Biochemist: Which surface of the target does this nanobody cover?

Structural biologist: The target is Modifier of suppressor tRNAs, from Ounavirinae, possibly just one domain of it. The site is mostly beta strands carrying aromatic and charged side chains, bordered by helical residues and the C-terminal tail. Every structure and binding outcome here is computed, not measured.

Biochemist: The target sequence is: MKREINALVKPLTKTQLKAQIDKGGSLDTVYKECRRYGEILYKSDYEYTYTVNFKTNEKVTDLVTEIYISYKDLYWHFELVKGEVKTAGWSINKPAVVDL

The starting nanobody is: EVQVVESGGGLVQPGGSLRLSCAASGFTSDSPPLSMGWYRQAPGNQHERVAIIGGGGRTKYPDSVKGRFTISRDNAKNTGYLQMNSLKSEDTAVYYCATALRTEGYELVDYWGQGTQVTVSS

A model of the two together, with the target as the first chain:
């Protein structure tokens, strides 16, 4: 028991990462790998308010993190709500928001 | 079907103001909004981005319009705006809105409107 096993974890391939998104896999897995090995190009934290009960006009406000990461020749996009990855996507072309 | 429609263009004198609108529809989304941008093209020129706004409201402008143009949006209406003040003849162009959306398979794609003409002339 001299070394932690985590130092031996291998990165996923581009195809494996896309499959986590396309095939209903783990968005968190894609996000963690992109954060570990990729380059953050853009990150924005903001509040997002929406209605949860239209009869009472009850609203909630959640913290959103929008983040773009360059990794494996793609531009990966993630939206985290209350710290959890809720959406993920990718683009071959650099998204315009990255220039912000 | 996704539609992006610009409006608010017209003829205005130098020093005047216009407000452009960009309405996006025909998509299903339960996620927070993505980026939106305004571009312009005059005859014989390449497209120039004149404003961009991110999901959280951060904005950027090129020097040619900074201080004169302001991008904003109303997320509840899926509508973006470009307030153009102190207009100059060199601002004459067709103005296009582009809205980033996710496709099937989760690829990000910009959807463009057909444009609205802005003419600044005496």
């Amino acid at each position: 028991m001299k070394r932690e096993i985590n130092a031996l974890v291998k990165p996923l391939t581009k195809t494996q990462l896309k499959a986590q998104i396309d095939k209903g896999g783990s968005l968190d897995t894609v996000y963690k790998e992109c954060r570990r090995y990729g380059e953050i190009l853009y990150k924005s934290d903001y509040e997002y308010t929406y209605t949860v009960n239209f009869k009472t006009n009850e609203k909630v406000t959640d913290l959103v993190t929008e983040i773009y990461i360059s990794y494996k020749d793609l531009y990966w996009h993630f939206e985290l709500v209350k710290g959890e990855v809720k959406t993920a996507g990718w683009s071959i072309n650099k998204p315009a928001v990255v220039d912000l | 079907e996704v539609q992006v429609v610009e409006s608010g263009g017209g003829l205005v004198q130098p020093g005047g103001s216009l407000r452009l609108s960009c309405a996006a529809s025909g998509f299903t989304s339960d996620s927070p909004p993505l980026s939106m941008g305004w571009y312009r093209q005059a005859p014989g020129n390449q497209h120039e981005r004149v404003a961009i706004i991110g999901g959280g409201g951060r904005t950027k402008y090129p020097d040619s319009v900074k201080g004169r143009f302001t991008i904003s949006r109303d997320n509840a209406k899926n509508t973006g705006y470009l307030q153009m003040n102190s207009l100059k003849s060199e601002d004459t162009a067709v103005y296009y809105c582009a809205t980033a959306l996710r496709t099937e398979g989760y690829e990000l794609v910009d959807y463009w409107g057909q444009g609205t003409q802005v003419t600044v002339s005496s």

Numbering runs sequentially along each chain, without an antibody scheme. Each round is compared with the template, the best design so far. What do G55S and Y106H do?

Structural biologist: Predicted binding is stronger, and both swaps enter the template. The start has no reliable placement on the target. Now Ser55 in CDR2 rests against target Tyr46, while His106 in CDR3 meets target Ile21 and Asp22 and forms a backbone-to-backbone hydrogen bond with target Trp90. Either swap could be responsible.

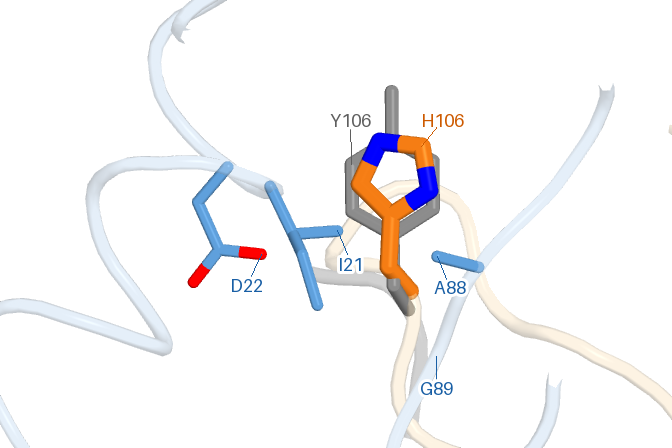
Y106H near target Ile21, Asp22, Ala88 and Gly89, with the old side chain gray, the new one orange and target residues blue. Each close-up shows one of several predicted models, with close polar atoms joined by dashes; the text goes by what most predictions agree on, which may be fewer bonds.

Biochemist: How about G56W with E107L?

Structural biologist: Predicted binding is far weaker. In the template, Gly56 grazes target Tyr46 and Glu107 lies against target Trp90, but the variant cannot be placed reliably. Tryptophan may crowd CDR2, though the pair doesn't isolate that.

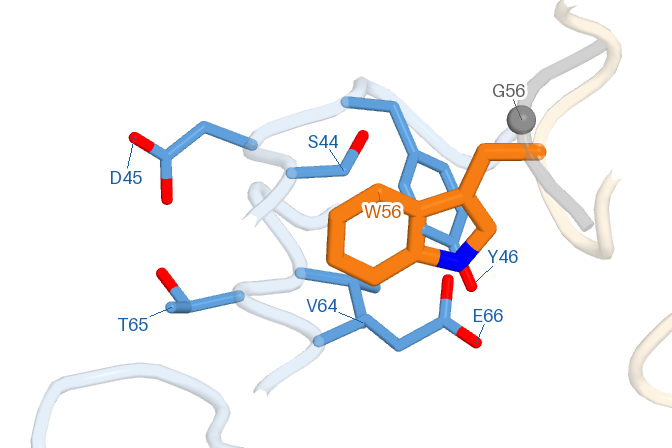
G56W overlaid on the template's pose, near target Ser44, Tyr46 and Glu66.

Biochemist: Round three replaces two arginines, with R58L and R102G.

Structural biologist: That makes predicted binding much weaker, with no dependable pose. Arg58 lies against target Tyr42 and Leu100 in the template, and Arg102 forms a salt bridge with target Glu79. Glycine cannot supply that charge pair, which may contribute.

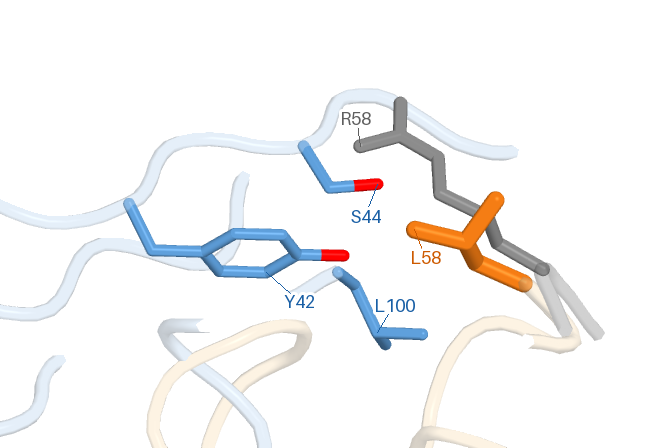
R58L overlaid on the template's pose, beside target Tyr42, Ser44 and Leu100.

Biochemist: And G56Y, G105H, H106K and L108F together?

Structural biologist: Far weaker predicted binding again, and the placement is uncertain. The template's His106 and Leu108 both bond to the backbone of target Trp90, while Gly56 and Gly105 only brush the surface. Replacing two glycines could restrict the loops, but four swaps leave the cause open.

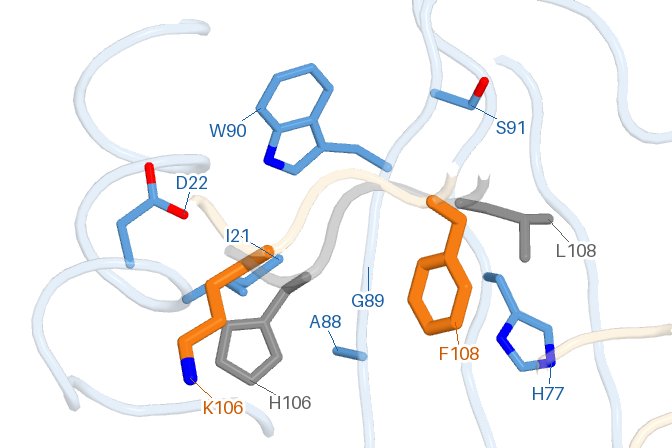
L108F and H106K among target Ile21, Asp22, His77 and Trp90.

Biochemist: What comes of G56F, R58F, T59Y and R102V?

Structural biologist: The variant is predicted to bind far more weakly and has no clear pose. Three aromatic rings enter CDR2, where Gly56 only skims target Tyr46 and Thr59 skims target Leu100. That bulk may fit poorly, and valine cannot keep Arg102's salt bridge to target Glu79.

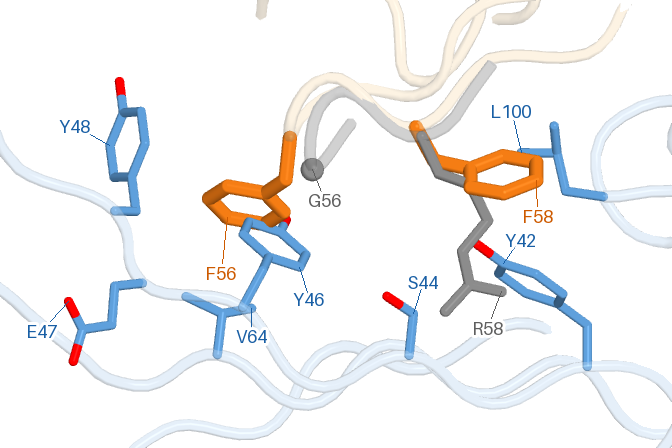
R58F and G56F overlaid on the template's pose, near target Tyr42, Tyr46 and Leu100.

Biochemist: Round six pairs S55N with E107W.

Structural biologist: Predicted binding is about the same, so the template stays. Asn55 keeps the contact with target Tyr46 and adds a hydrogen bond to target Glu66. Trp107 sits against target Trp90, as glutamate does. Elsewhere, binder Asp30 and Pro32 reach target Tyr48, while Arg58 leaves target Leu100 and bonds to the backbone of target Lys43. These rearrangements bring no net advantage.

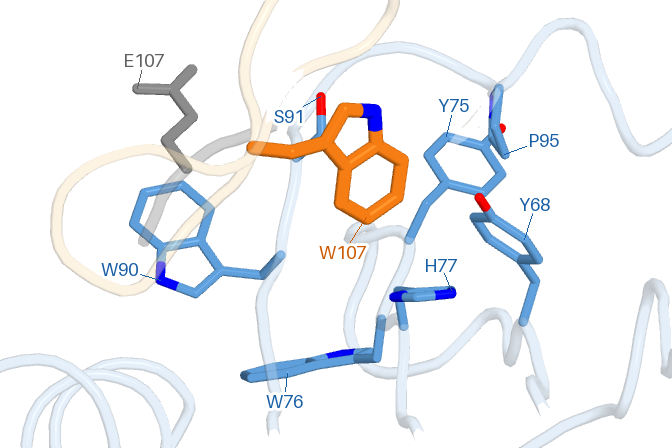
E107W with target Tyr75, His77, Trp90 and Pro95.

Biochemist: What about G105R and L108A?

Structural biologist: They give stronger predicted binding, and both are carried forward. Arg105, like the glycine, only grazes target Asp22 and Trp90. Ala108 keeps the backbone bond to target Trp90 but gives up leucine's packing against that residue and target His77. Binder Ile52 also slips off target Leu100. The contacts don't explain the gain.

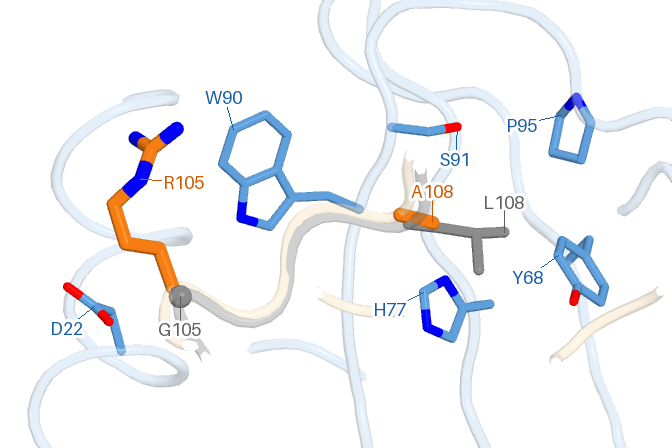
L108A and G105R near target Asp22, His77 and Trp90.

Biochemist: Round eight brings G56I and R102Y.

Structural biologist: Predicted binding becomes much weaker, without a trustworthy pose. The template's Arg102 hydrogen-bonds to target His77 and pairs with target Glu79. Losing its charge may matter here, or branched isoleucine may distort the loop at Gly56.

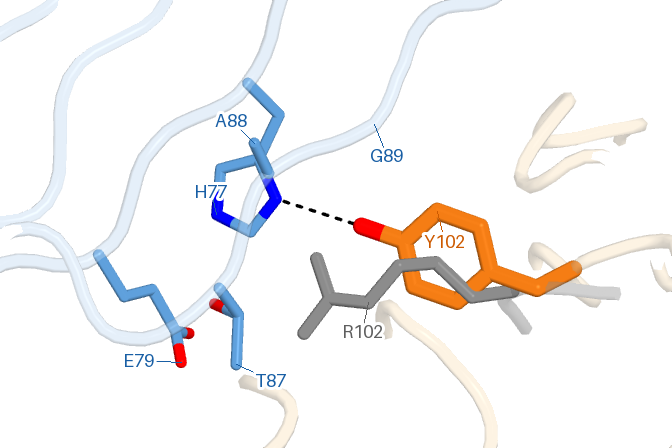
R102Y beside target His77, Glu79, Thr87 and Gly89.

Biochemist: How do L34I, S35D, S55K and R58I fare?

Structural biologist: They leave predicted binding far weaker and the pose unresolved. The swaps alter three packing residues: Leu34 on target His77, Ser55 on target Tyr46, and Arg58 on target Tyr42 and Leu100. Asp35 would also put a charge near the target's nonpolar Val97, possibly another cost.

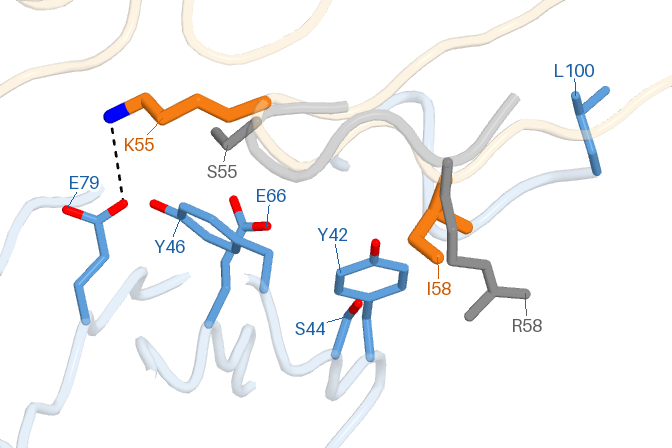
S55K and R58I with target Tyr42, Tyr46, Glu79 and Leu100.

Biochemist: And R58Y with A108E?

Structural biologist: Predicted binding is weaker. Glu108 adds hydrogen bonds to target His77 and Ser91, and Tyr58 trades packing on target Tyr42 and Leu100 for a hydrogen bond to target Glu66. Meanwhile, binder Leu34 and Arg102 stop packing against target His77, and Lys60 loses its bond to target Asp99. Those losses, or the cost of partly burying glutamate, may outweigh the new bonds.

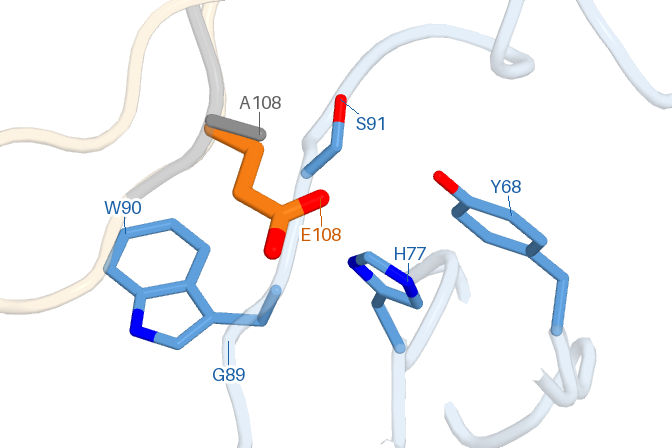
A108E among target His77, Gly89, Trp90 and Ser91.

Biochemist: Round eleven combines K60E, R102N, E104D and R105F.

Structural biologist: The result is far weaker predicted binding, with no settled placement. In the template, Lys60 bonds to the backbone of target Asp99, Arg102 pairs with target Glu79, and Glu104 and Arg105 brush target Asp22. Removing three positive charges and adding a negative one probably suits these acidic neighbours badly.

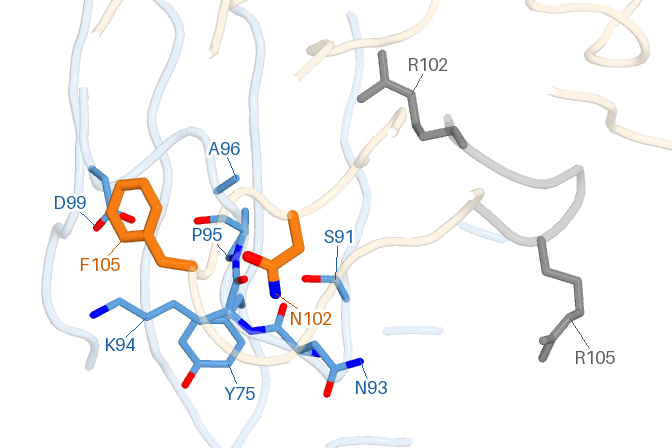
R102N and R105F overlaid on the template's pose, with target Tyr75, Ser91, Pro95 and Asp99.

Biochemist: What happens with L34I and G54H?

Structural biologist: Binding is predicted to be much weaker, and no convincing pose emerges. Isoleucine branches closer to the backbone than leucine, which could spoil the fit against target His77. Gly54 lies just within reach of target Val97 and Leu100, where histidine may lack room.

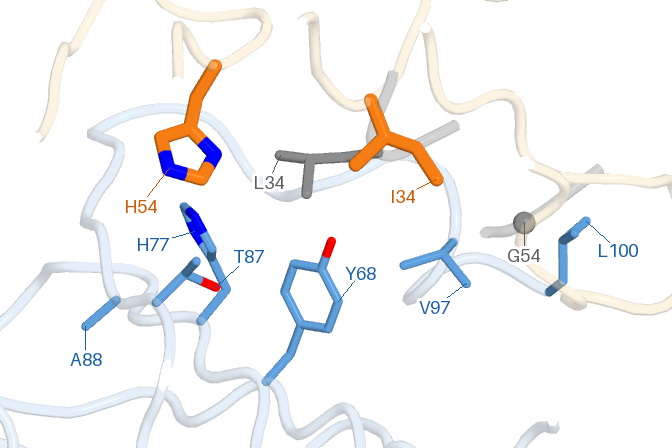
L34I and G54H near target His77, Val97 and Leu100.

Biochemist: And S55R with A100L?

Structural biologist: Predicted binding is far stronger, and this becomes the template. Arg55 keeps serine's contact with target Tyr46 and reaches target Glu79 to form a salt bridge, while Arg102 gives up its own bridge to that glutamate. The binder's new Leu100 lightly touches target Pro95 and Val97, where alanine has no steady contact. Binder Ile52 also regains the target's Leu100. Arginine's length and charge seem well matched here, though both swaps may contribute.

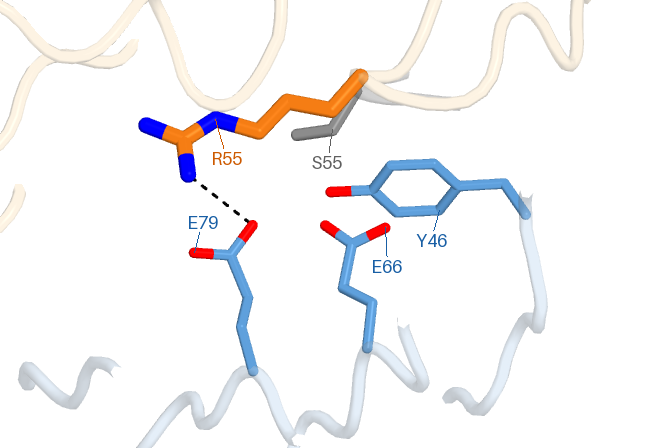
S55R beside target Tyr46, Glu66 and Glu79.

Biochemist: Round fourteen tries I52V, R58G, L100F and E107I.

Structural biologist: Much weaker predicted binding follows, and the pose becomes unreliable. Ile52 and Arg58 both lean on the target's Leu100, so shortening them may loosen the hold on its tail. The larger ring at binder position 100, or the change at 107 beside target Trp90, could also matter.

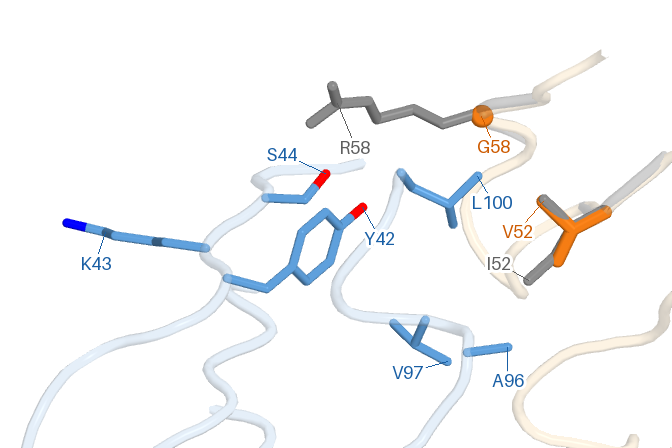
I52V and R58G overlaid on the template's pose, near target Tyr42, Ala96, Val97 and Leu100.

Biochemist: What do H106W and E107F do?

Structural biologist: They make predicted binding far weaker, leaving no credible placement. The template's His106 touches target Ile21 and bonds to the backbone of target Trp90, against which Glu107 also rests. Two adjacent bulky rings might disturb that backbone pairing.

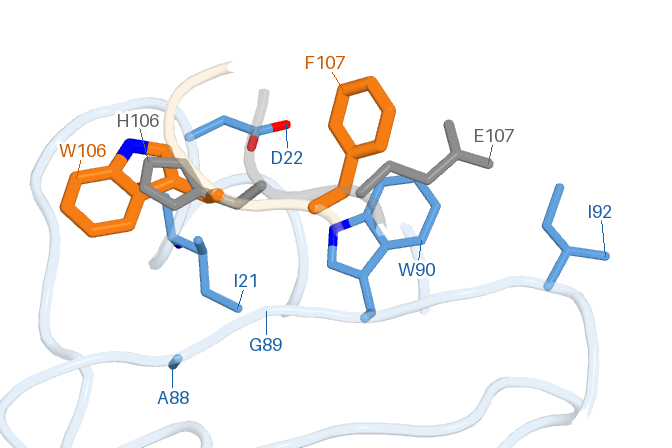
H106W and E107F near target Ile21, Asp22 and Trp90.

Biochemist: How about R55N and A108G?

Structural biologist: Predicted binding is far weaker, although a pose survives. Asn55 still meets target Tyr46 but lacks the salt bridge to target Glu79. Gly108 keeps the backbone bond to target Trp90, while binder Leu34 loses target His77. The missing charge is a plausible cause, and glycine may also loosen CDR3.

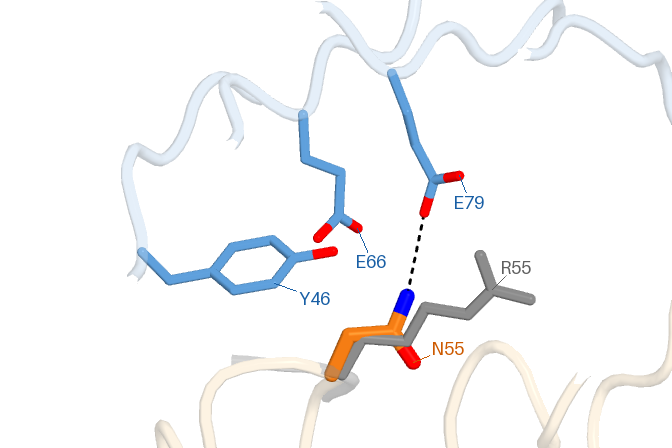
R55N beside target Tyr46, Glu66 and Glu79.

Biochemist: Round seventeen changes CDR3 with R102Y, R105K, H106G and A108F.

Structural biologist: Predicted binding is stronger, and all four join the template. Phe108 retains alanine's backbone bond and nestles among target Tyr68, Trp76, His77, Gly89, Trp90, Ser91 and Pro95. Tyr102 keeps a hydrogen bond to target His77, lies along target Thr87 to Gly89, and bonds to that glycine's backbone. Lys105 touches target Asp22 without the salt bridge Arg105 makes in the outgoing template. Gly106 loses target Ile21 but keeps its backbone bond.

Tyr102 and Phe108 also appear in rounds eight and four, respectively, each alongside a Gly56 swap, so context evidently matters. Perhaps Arg55, by taking over target Glu79, also frees position 102 for a ring.

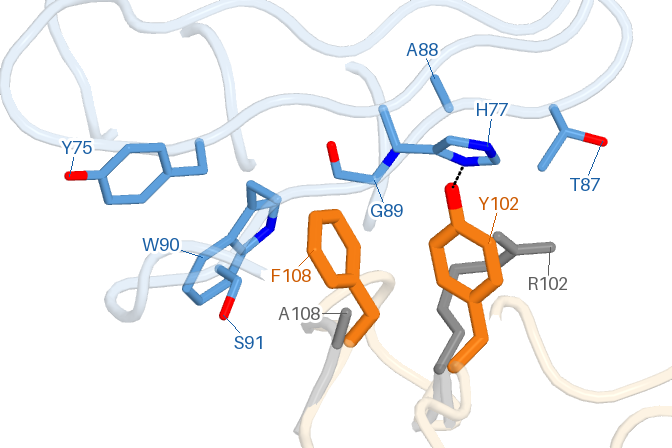
A108F and R102Y among target His77, Thr87, Gly89, Trp90 and Ser91.

Biochemist: And R55L with Y102D?

Structural biologist: That pair has far weaker predicted binding and no dependable pose. Leucine cannot form Arg55's salt bridge to target Glu79. Aspartate removes the ring lying against target His77, and its charge may be repelled by that same glutamate.

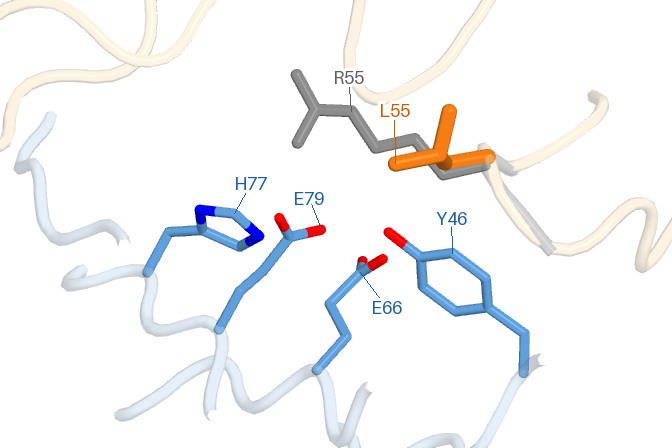
R55L overlaid on the template's pose, near target Tyr46, His77 and Glu79.

Biochemist: Which design comes out best overall?

Structural biologist: The one from round seventeen, with far stronger predicted binding than the start and a confidently modelled interface. Its net swaps are G55R, A100L, R102Y, G105K, Y106G and L108F.

Its sequence is: EVQVVESGGGLVQPGGSLRLSCAASGFTSDSPPLSMGWYRQAPGNQHERVAIIGRGGRTKYPDSVKGRFTISRDNAKNTGYLQMNSLKSEDTAVYYCATLLYTEKGEFVDYWGQGTQVTVSS

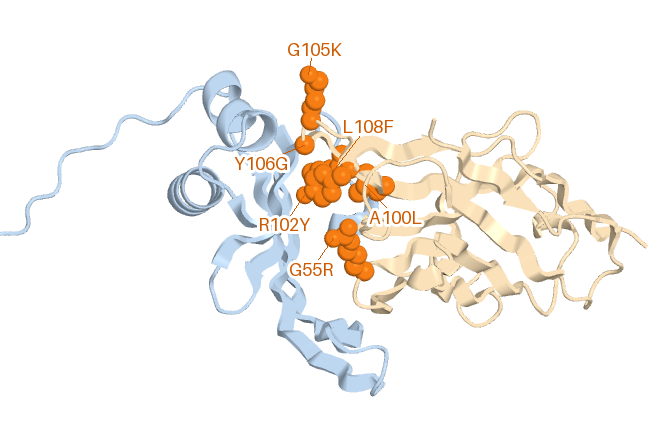
The whole final complex, with the target pale blue, the binder pale orange and side chains that differ from the start as orange spheres.

Biochemist: So what does this target want from a binder?

Structural biologist: The predictions favor a CDR3 whose backbone pairs with target Trp90 through positions 106 and 108, with aromatic Tyr102 and Phe108 around target His77. In CDR2 they favor arginine at 55, long enough to lie on target Tyr46 and pair with target Glu79. Binder Leu34 adds nonpolar packing against target His77. At the target's tail, binder Ile52 and Arg58 cover Leu100, while the positive binder residues Arg49 and Lys60 engage Asp99.

They disfavor bulk in place of binder Gly54 or Gly56, replacing Arg58, adjacent large rings at 106 and 107, and leaving target Glu79 without a positive partner. Each of those cautions is inferred from combined swaps, so none is established for a single position.